# Designing a minibinder against Thermotoga maritima Hfq

A phenylalanine stands out among the polar residues of a loop near the N terminus of the target, the RNA-binding protein Hfq from Thermotoga maritima. The binder was a helical protein of 93 residues, and each round tested substitutions on the current lead, the best design up to that point. All structures and changes in binding described here were computed, and none was measured.

Target sequence: MALAEKFNLQDRFLNHLRVNKIEVKVYLVNGFQTKGFIRSFDSYTVLLESGNQQSLIYKHAISTIIPSSYVMLMPKKQETAQEAETSENEGS

Starting binder: SDDDDYEYRLLYKLGDVEFKTAEEVLNALYMVAKQENDKRLLRAIGNYVLYVIEEEPTEKSIKKALKIIELLGKKDKKIGKKIFKRLIKILNQ

The starting binder could not be placed on the target with confidence, so its contacts were unknown.

## Round 1: D16Y + A22T

D16Y + A22T was predicted to render the binder less potent at binding the target. A binder loop traded an acid for an aromatic ring, and helix 2 received a β-branched threonine, generally a poorer helix former than alanine. Neither design had a reliable placement, so contacts could not explain the loss. The starting design remained the current lead.

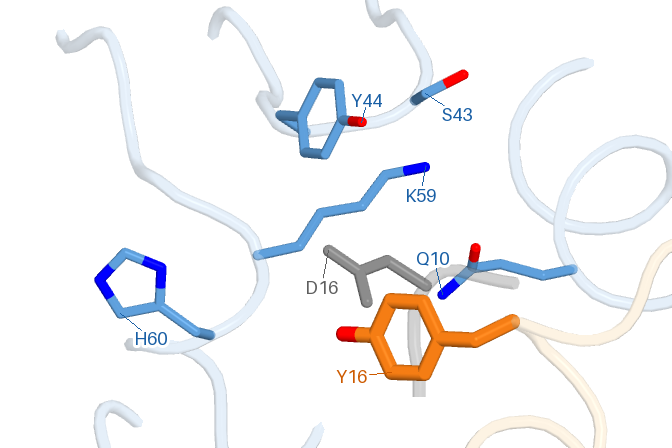
D16Y near target Q10, S43, Y44, K59 and H60, with the old side chain gray, the new one orange and target residues blue. Each close-up shows one of several predicted models, with close polar atoms joined by dashes; the description keeps to bonds found in a majority of the models.

## Round 2: Q93N

Taken alone, the Q93N variant was expected to bind about as tightly as the current lead. The binder's last residue kept its amide and lost one methylene, a conservative change consistent with that result. The binding mode stayed uncertain, and the variant was set aside.

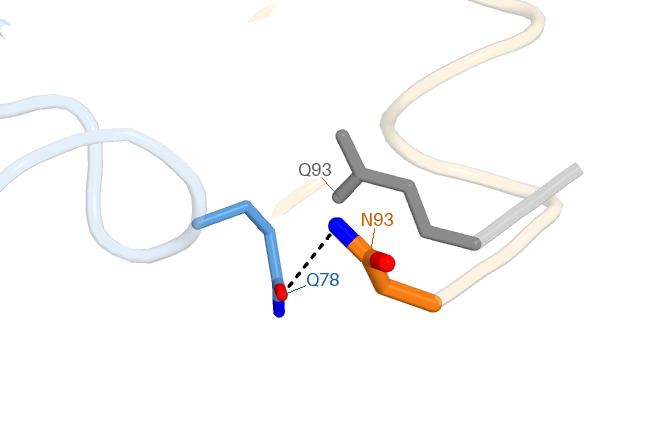
Q93N, shown with target Q78.

## Round 3: L11V

Carrying L11V, the binder was modelled to bind worse than the current lead. Valine has a shorter reach than leucine and suits a helix less well. Either could have mattered in binder helix 1, though no dependable contacts were available to tell. Leucine stayed.

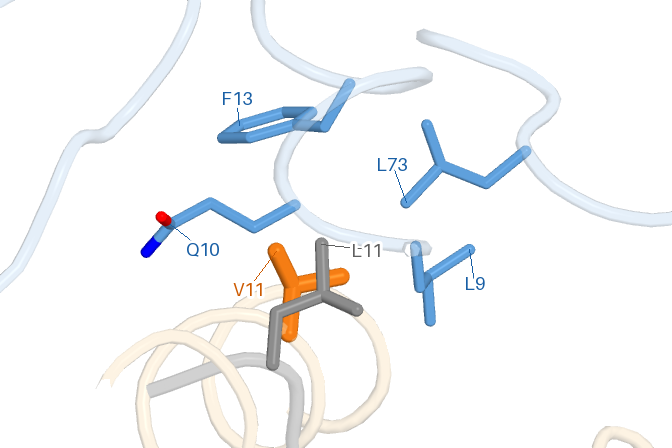
L11V with target L9, Q10, F13 and L73, the old binder overlaid on the new pose.

## Round 4: D5L + A22R

D5L + A22R lowered the binder's predicted potency and was dropped. An acid in helix 1 became hydrophobic, while a small residue in helix 2 became long and positively charged. With the interface still unresolved, neither could be singled out.

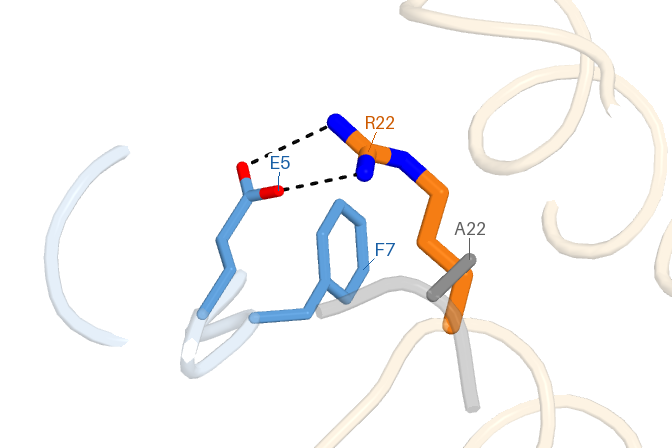
A22R, shown with target E5 and F7.

## Round 5: R9L + L11M

The R9L + L11M variant was expected to bind less tightly than the current lead. Both substitutions lay in binder helix 1, one removing a positive charge and the other replacing a branched hydrophobe with a more flexible one. No trustworthy placement emerged to explain the result, and neither was kept.

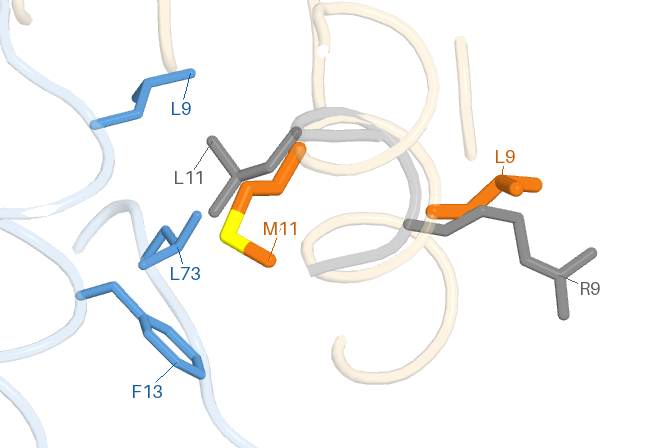
R9L + L11M with target L9, F13 and L73, the old binder overlaid on the new pose.

## Round 6: K20W

With K20W, the binder was computed to bind worse than the current lead. A flexible, charged lysine in a binder loop became a bulky indole. Such a ring generally needs a complementary surface to rest against, but the complex was too uncertain to show whether it had one. Lysine was retained.

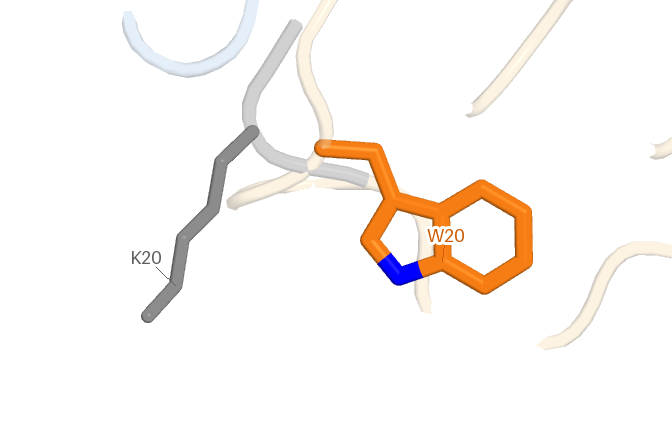
K20W, with the old binder overlaid on the new pose and no target residue near enough to draw.

## Round 7: E7Y + R86K

E7Y + R86K was predicted to render the binder less potent. Its helix 1 exchanged an acid for an aromatic residue, and helix 5 exchanged one positive side chain for another. The contacts again remained unknown, and the pair was discarded.

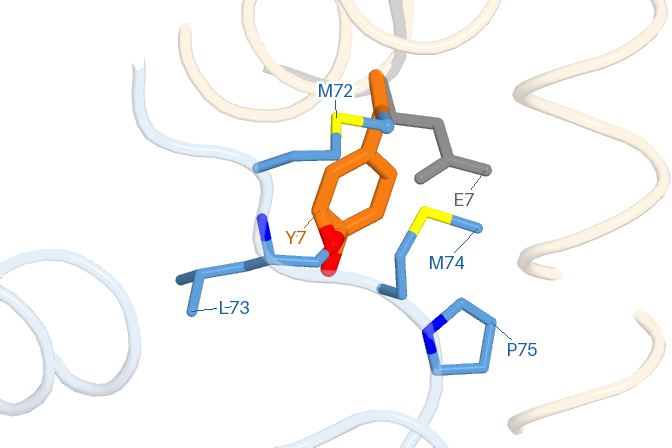
E7Y with target M72, L73, M74 and P75, the old binder overlaid on the new pose.

## Round 8: D5L

Taken alone, the D5L variant was expected to bind less tightly than the current lead and was rejected. This half of round 4 was therefore unfavorable without A22R. Aspartate near the start of a helix can interact favorably with the helix dipole, which may have helped binder helix 1, but no reliable interface supported an explanation.

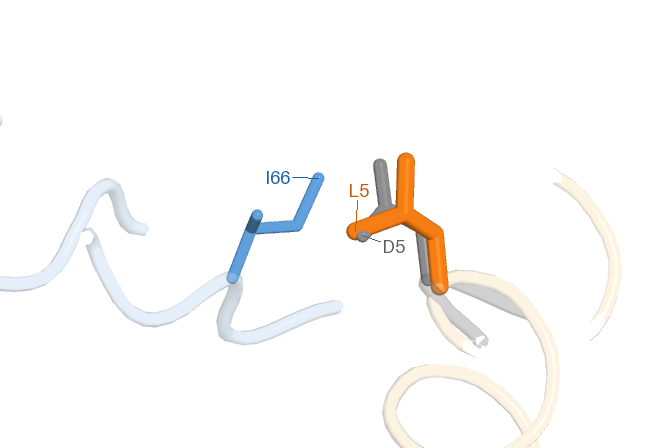
D5L with target I66, the old binder overlaid on the new pose.

## Round 9: Y12W + Q93N

Carrying Y12W + Q93N, the binder was predicted to bind slightly better than the current lead, and both substitutions were carried forward.

The complex now had a defined arrangement. W12, in binder helix 1, nestled against target Q10, L14, K59 and the stretch from I62 to I65, and hydrogen-bonded to the I62 backbone. An indole suits such a site, offering a broad nonpolar face and an NH donor. Binder N93 made no persistent contact, and Q93N alone had been neutral, so tryptophan was the likely source of the gain.

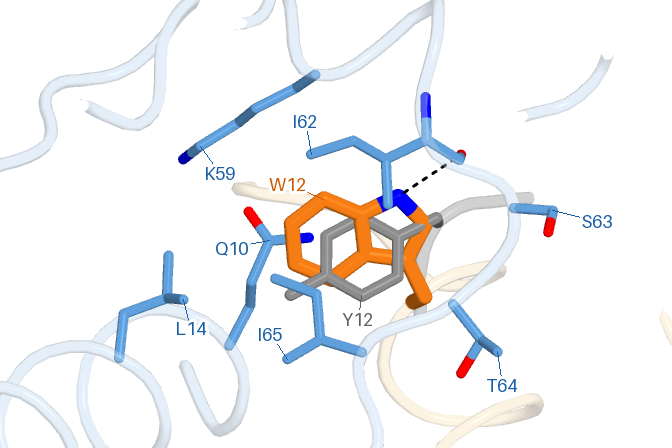
Y12W among target Q10, L14, K59, I62, S63, T64 and I65.

## Round 10: D3E + E7F

D3E + E7F rendered the binder less potent in the prediction and was dropped. In binder helix 1, D3 had made no lasting contact, whereas E7 had rested against target M74. Phenylalanine might seem a natural partner for methionine, yet the variant could no longer be placed reliably, leaving the cause unresolved.

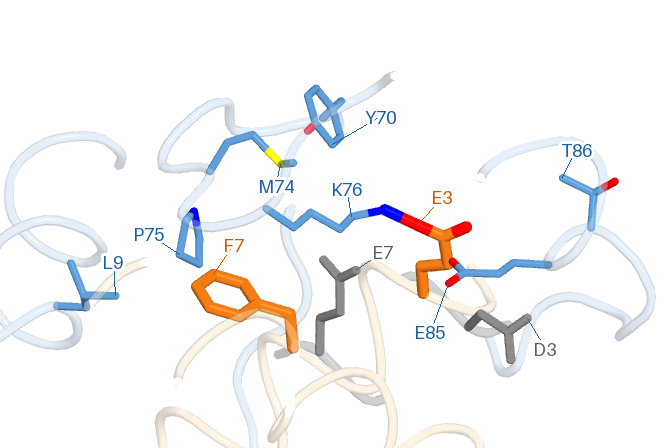
D3E + E7F with target L9, Y70, M74, P75, K76, E85 and T86.

## Round 11: R86H + I90T

The R86H + I90T variant was expected to bind about as tightly as the current lead, which stayed in place. In binder helix 5, R86 had grazed target E79, and I90 had lacked a steady partner. H86 lay against target T80, and T90 brushed K77. Binder D3 gained hydrogen bonds to target Q78 and Q82, but W12 lost its contact with target L14 and its bond to I62. Gains and losses may have cancelled.

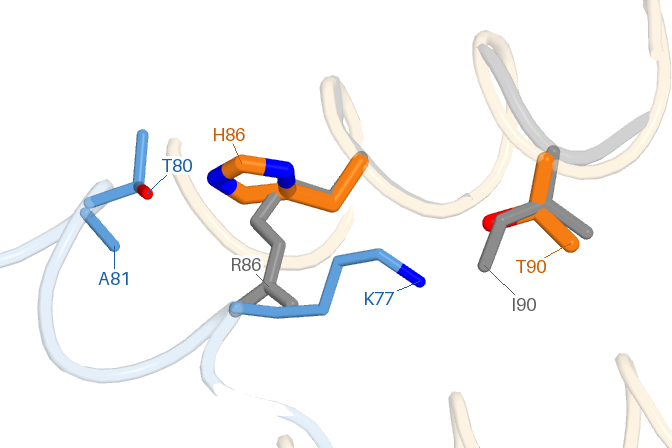
R86H + I90T with target K77, T80 and A81, the old binder overlaid on the new pose.

## Round 12: E56V + K82R

With E56V + K82R, the binder was modelled to bind like the current lead, and the pair was not adopted. Binder loop residue E56 had only skimmed target L3 and F7, and valine made firmer, nonpolar contact with L3. Position 82 in binder helix 5 had no regular partner in either form. Among other changes, binder W12 lost contact with target S63 and T64, perhaps offsetting the new packing.

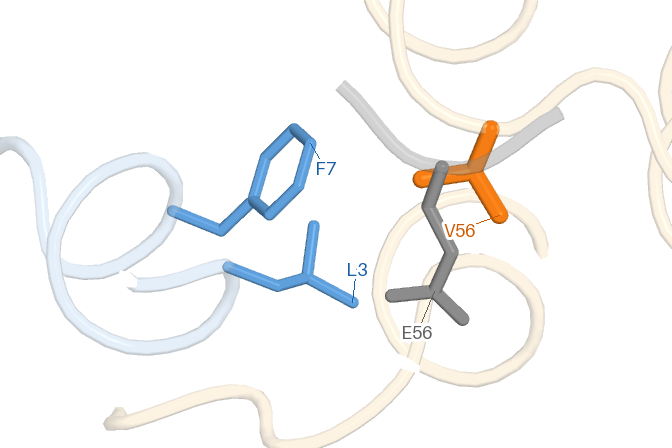
E56V, shown with target L3 and F7.

## Round 13: V17H

V17H was predicted to leave the binder neither more nor less potent, so valine stayed. This binder loop position had brushed target F7 and N8, and histidine brushed only N8. The binder's N terminus gained hydrogen bonds to target S92, while W12 lost its bond to target I62. Position 17 seemed too peripheral for this exchange to matter much.

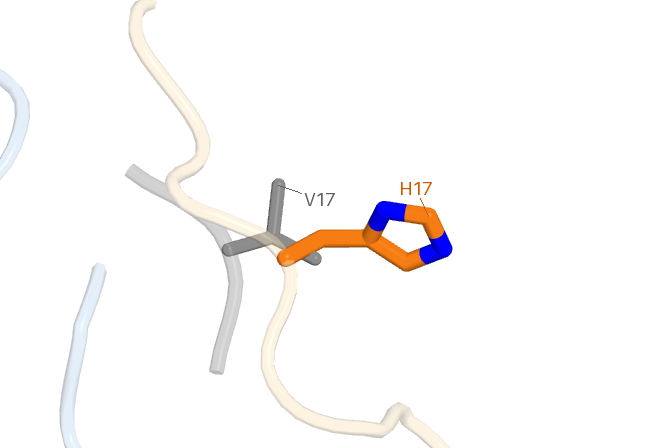
V17H, with no target residue near enough to draw.

## Round 14: K82E + R86K

The K82E + R86K variant was expected to bind about as tightly as the current lead and was set aside. Position 82 still had no steady partner, and position 86 lost its glancing contact with target E79. Contacts elsewhere were traded without net benefit. Even a charge reversal was tolerated, suggesting that this part of binder helix 5 contributed little.

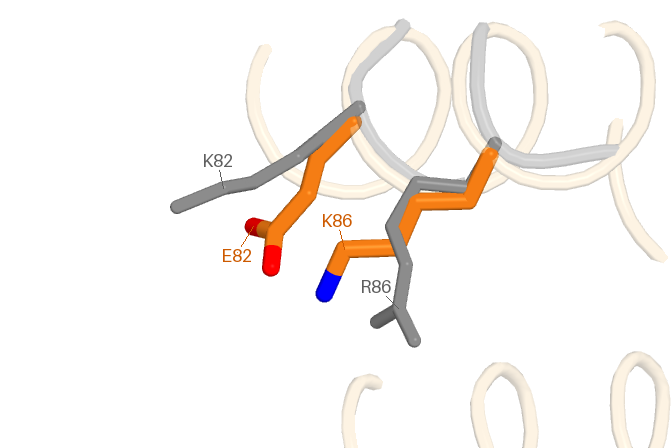
K82E + R86K, with the old binder overlaid on the new pose and no target residue near enough to draw.

## Round 15: E55Y

Carrying E55Y, the binder was predicted to bind far better than the current lead and took its place.

E55, in binder helix 3, had formed a salt bridge with target K6 and leaned on F7. Tyrosine gave up the salt bridge, kept F7, reached target M74, P75 and K77, and hydrogen-bonded to target E5. Its ring thus spanned two target segments far apart in sequence, a plausible reason for the large gain.

The binder also shifted. Its F19 formed a backbone-to-backbone hydrogen bond with target F7, and its R9 backbone bonded to target T64, while the contact between binder D4 and target Y70 disappeared. Some of the benefit may have come from this reseating.

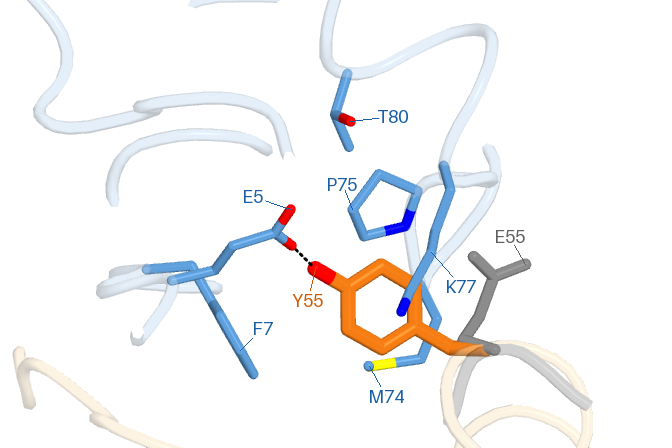
E55Y with target E5, F7, M74, P75, K77 and T80, the old binder overlaid on the new pose.

## Round 16: Y48F + Y55E

Y48F + Y55E was computed to render the binder far less potent and was rejected. In binder helix 3, position 48 kept target M74 but exchanged L73 for L9. Glutamate at 55 touched only target K6 and F7, giving up E5, M74, P75 and K77. The binder shifted again, losing the backbone hydrogen bonds of its R9 and F19. This near mirror image of round 15 pointed to Y55E, although the pair did not isolate it.

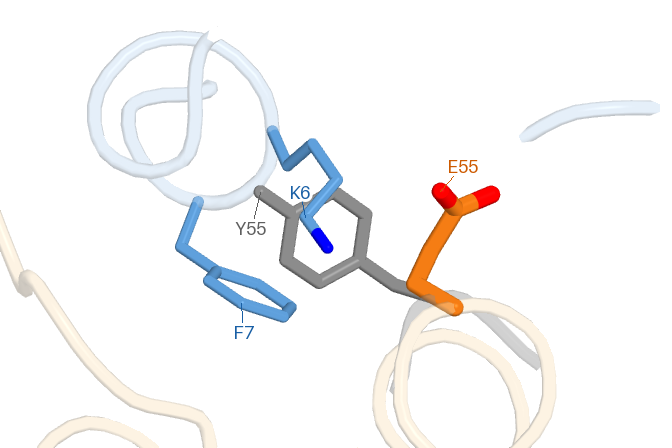
Y55E with target K6 and F7, the old binder overlaid on the new pose.

## Round 17: Y48F + K60E

The Y48F + K60E variant was expected to bind slightly more tightly than the current lead, and both substitutions were kept. Binder Y48 had contacted target L73 and M74, and F48 retained both while adding L9. A ring without a hydroxyl plausibly suited these nonpolar neighbors. Position 60, in binder helix 4, had no stable contact before or after, but an effect of its charge reversal could not be excluded.

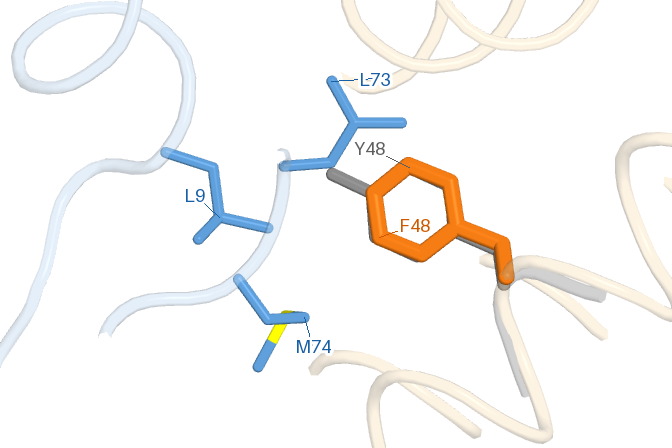
Y48F beside target L9, L73 and M74.

## Round 18: W12F + F48Y

Carrying W12F + F48Y, the binder was modelled to bind worse than the current lead, and neither substitution was kept. The smaller ring at binder position 12 gained target F13 but lost L14, K59 and S63, and had no donor for the I62 backbone. Binder Y48 gained a hydrogen bond to the target F7 backbone but lost L73, and the binder shifted. Losing the indole was a plausible cause, though either substitution could have contributed.

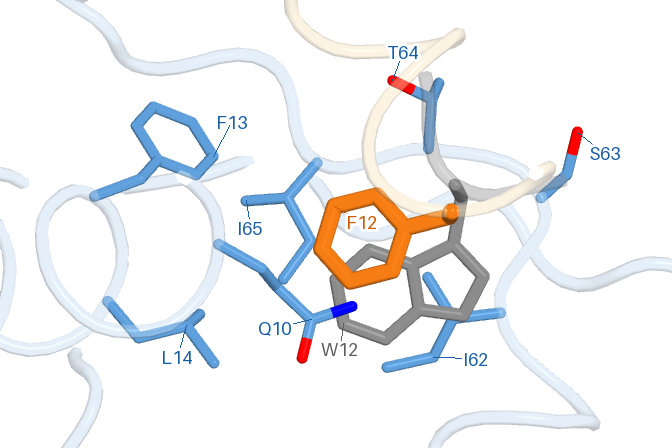
W12F among target Q10, F13, L14, I62, S63, T64 and I65.

## The design with Y12W + Y48F + E55Y + K60E + Q93N

The best design overall came from round 17. It had a confidently modelled interface and was predicted to bind far better than the starting binder.

Final binder: SDDDDYEYRLLWKLGDVEFKTAEEVLNALYMVAKQENDKRLLRAIGNFVLYVIEYEPTEESIKKALKIIELLGKKDKKIGKKIFKRLIKILNN

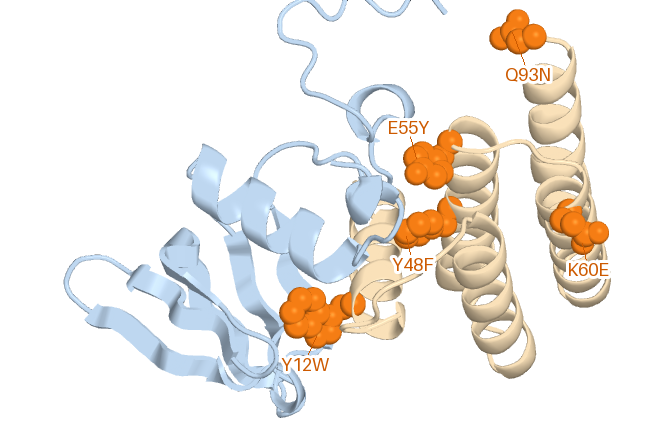
The whole final complex, with the target pale blue, the binder pale orange and side chains that differ from the start as orange spheres.

## What this target wants from a binder

The predictions favored aromatic side chains at particular binder positions. The clearest was tyrosine at 55, bridging target F7 and the segment from M74 to K77. Tryptophan at 12 appeared to suit the site around target Q10, L14 and I62 to I65, supplying both bulk and a hydrogen bond. Phenylalanine at 48, against target L9, L73 and M74, had weaker support.

Around these, binder Y8, L11, F19, V25, Y51 and V52 covered a largely nonpolar surface that included target F7, L9, F13, I66, L73 and M74. Hydrogen bonds came from the backbones of binder R9 and F19, from Y8 to the target V71 backbone, and from D16 to target N8 and S43. Most of these positions were never tested individually.

The predictions disfavored glutamate at binder position 55 despite its possible salt bridge, along with valine at 11, leucine at 5, tryptophan at 20 and, less certainly, a smaller ring at 12. Substitutions in helix 5 brought no predicted gain. The favored binder covered the target's nonpolar surface with well-placed rings while preserving the backbone hydrogen bonds beside them.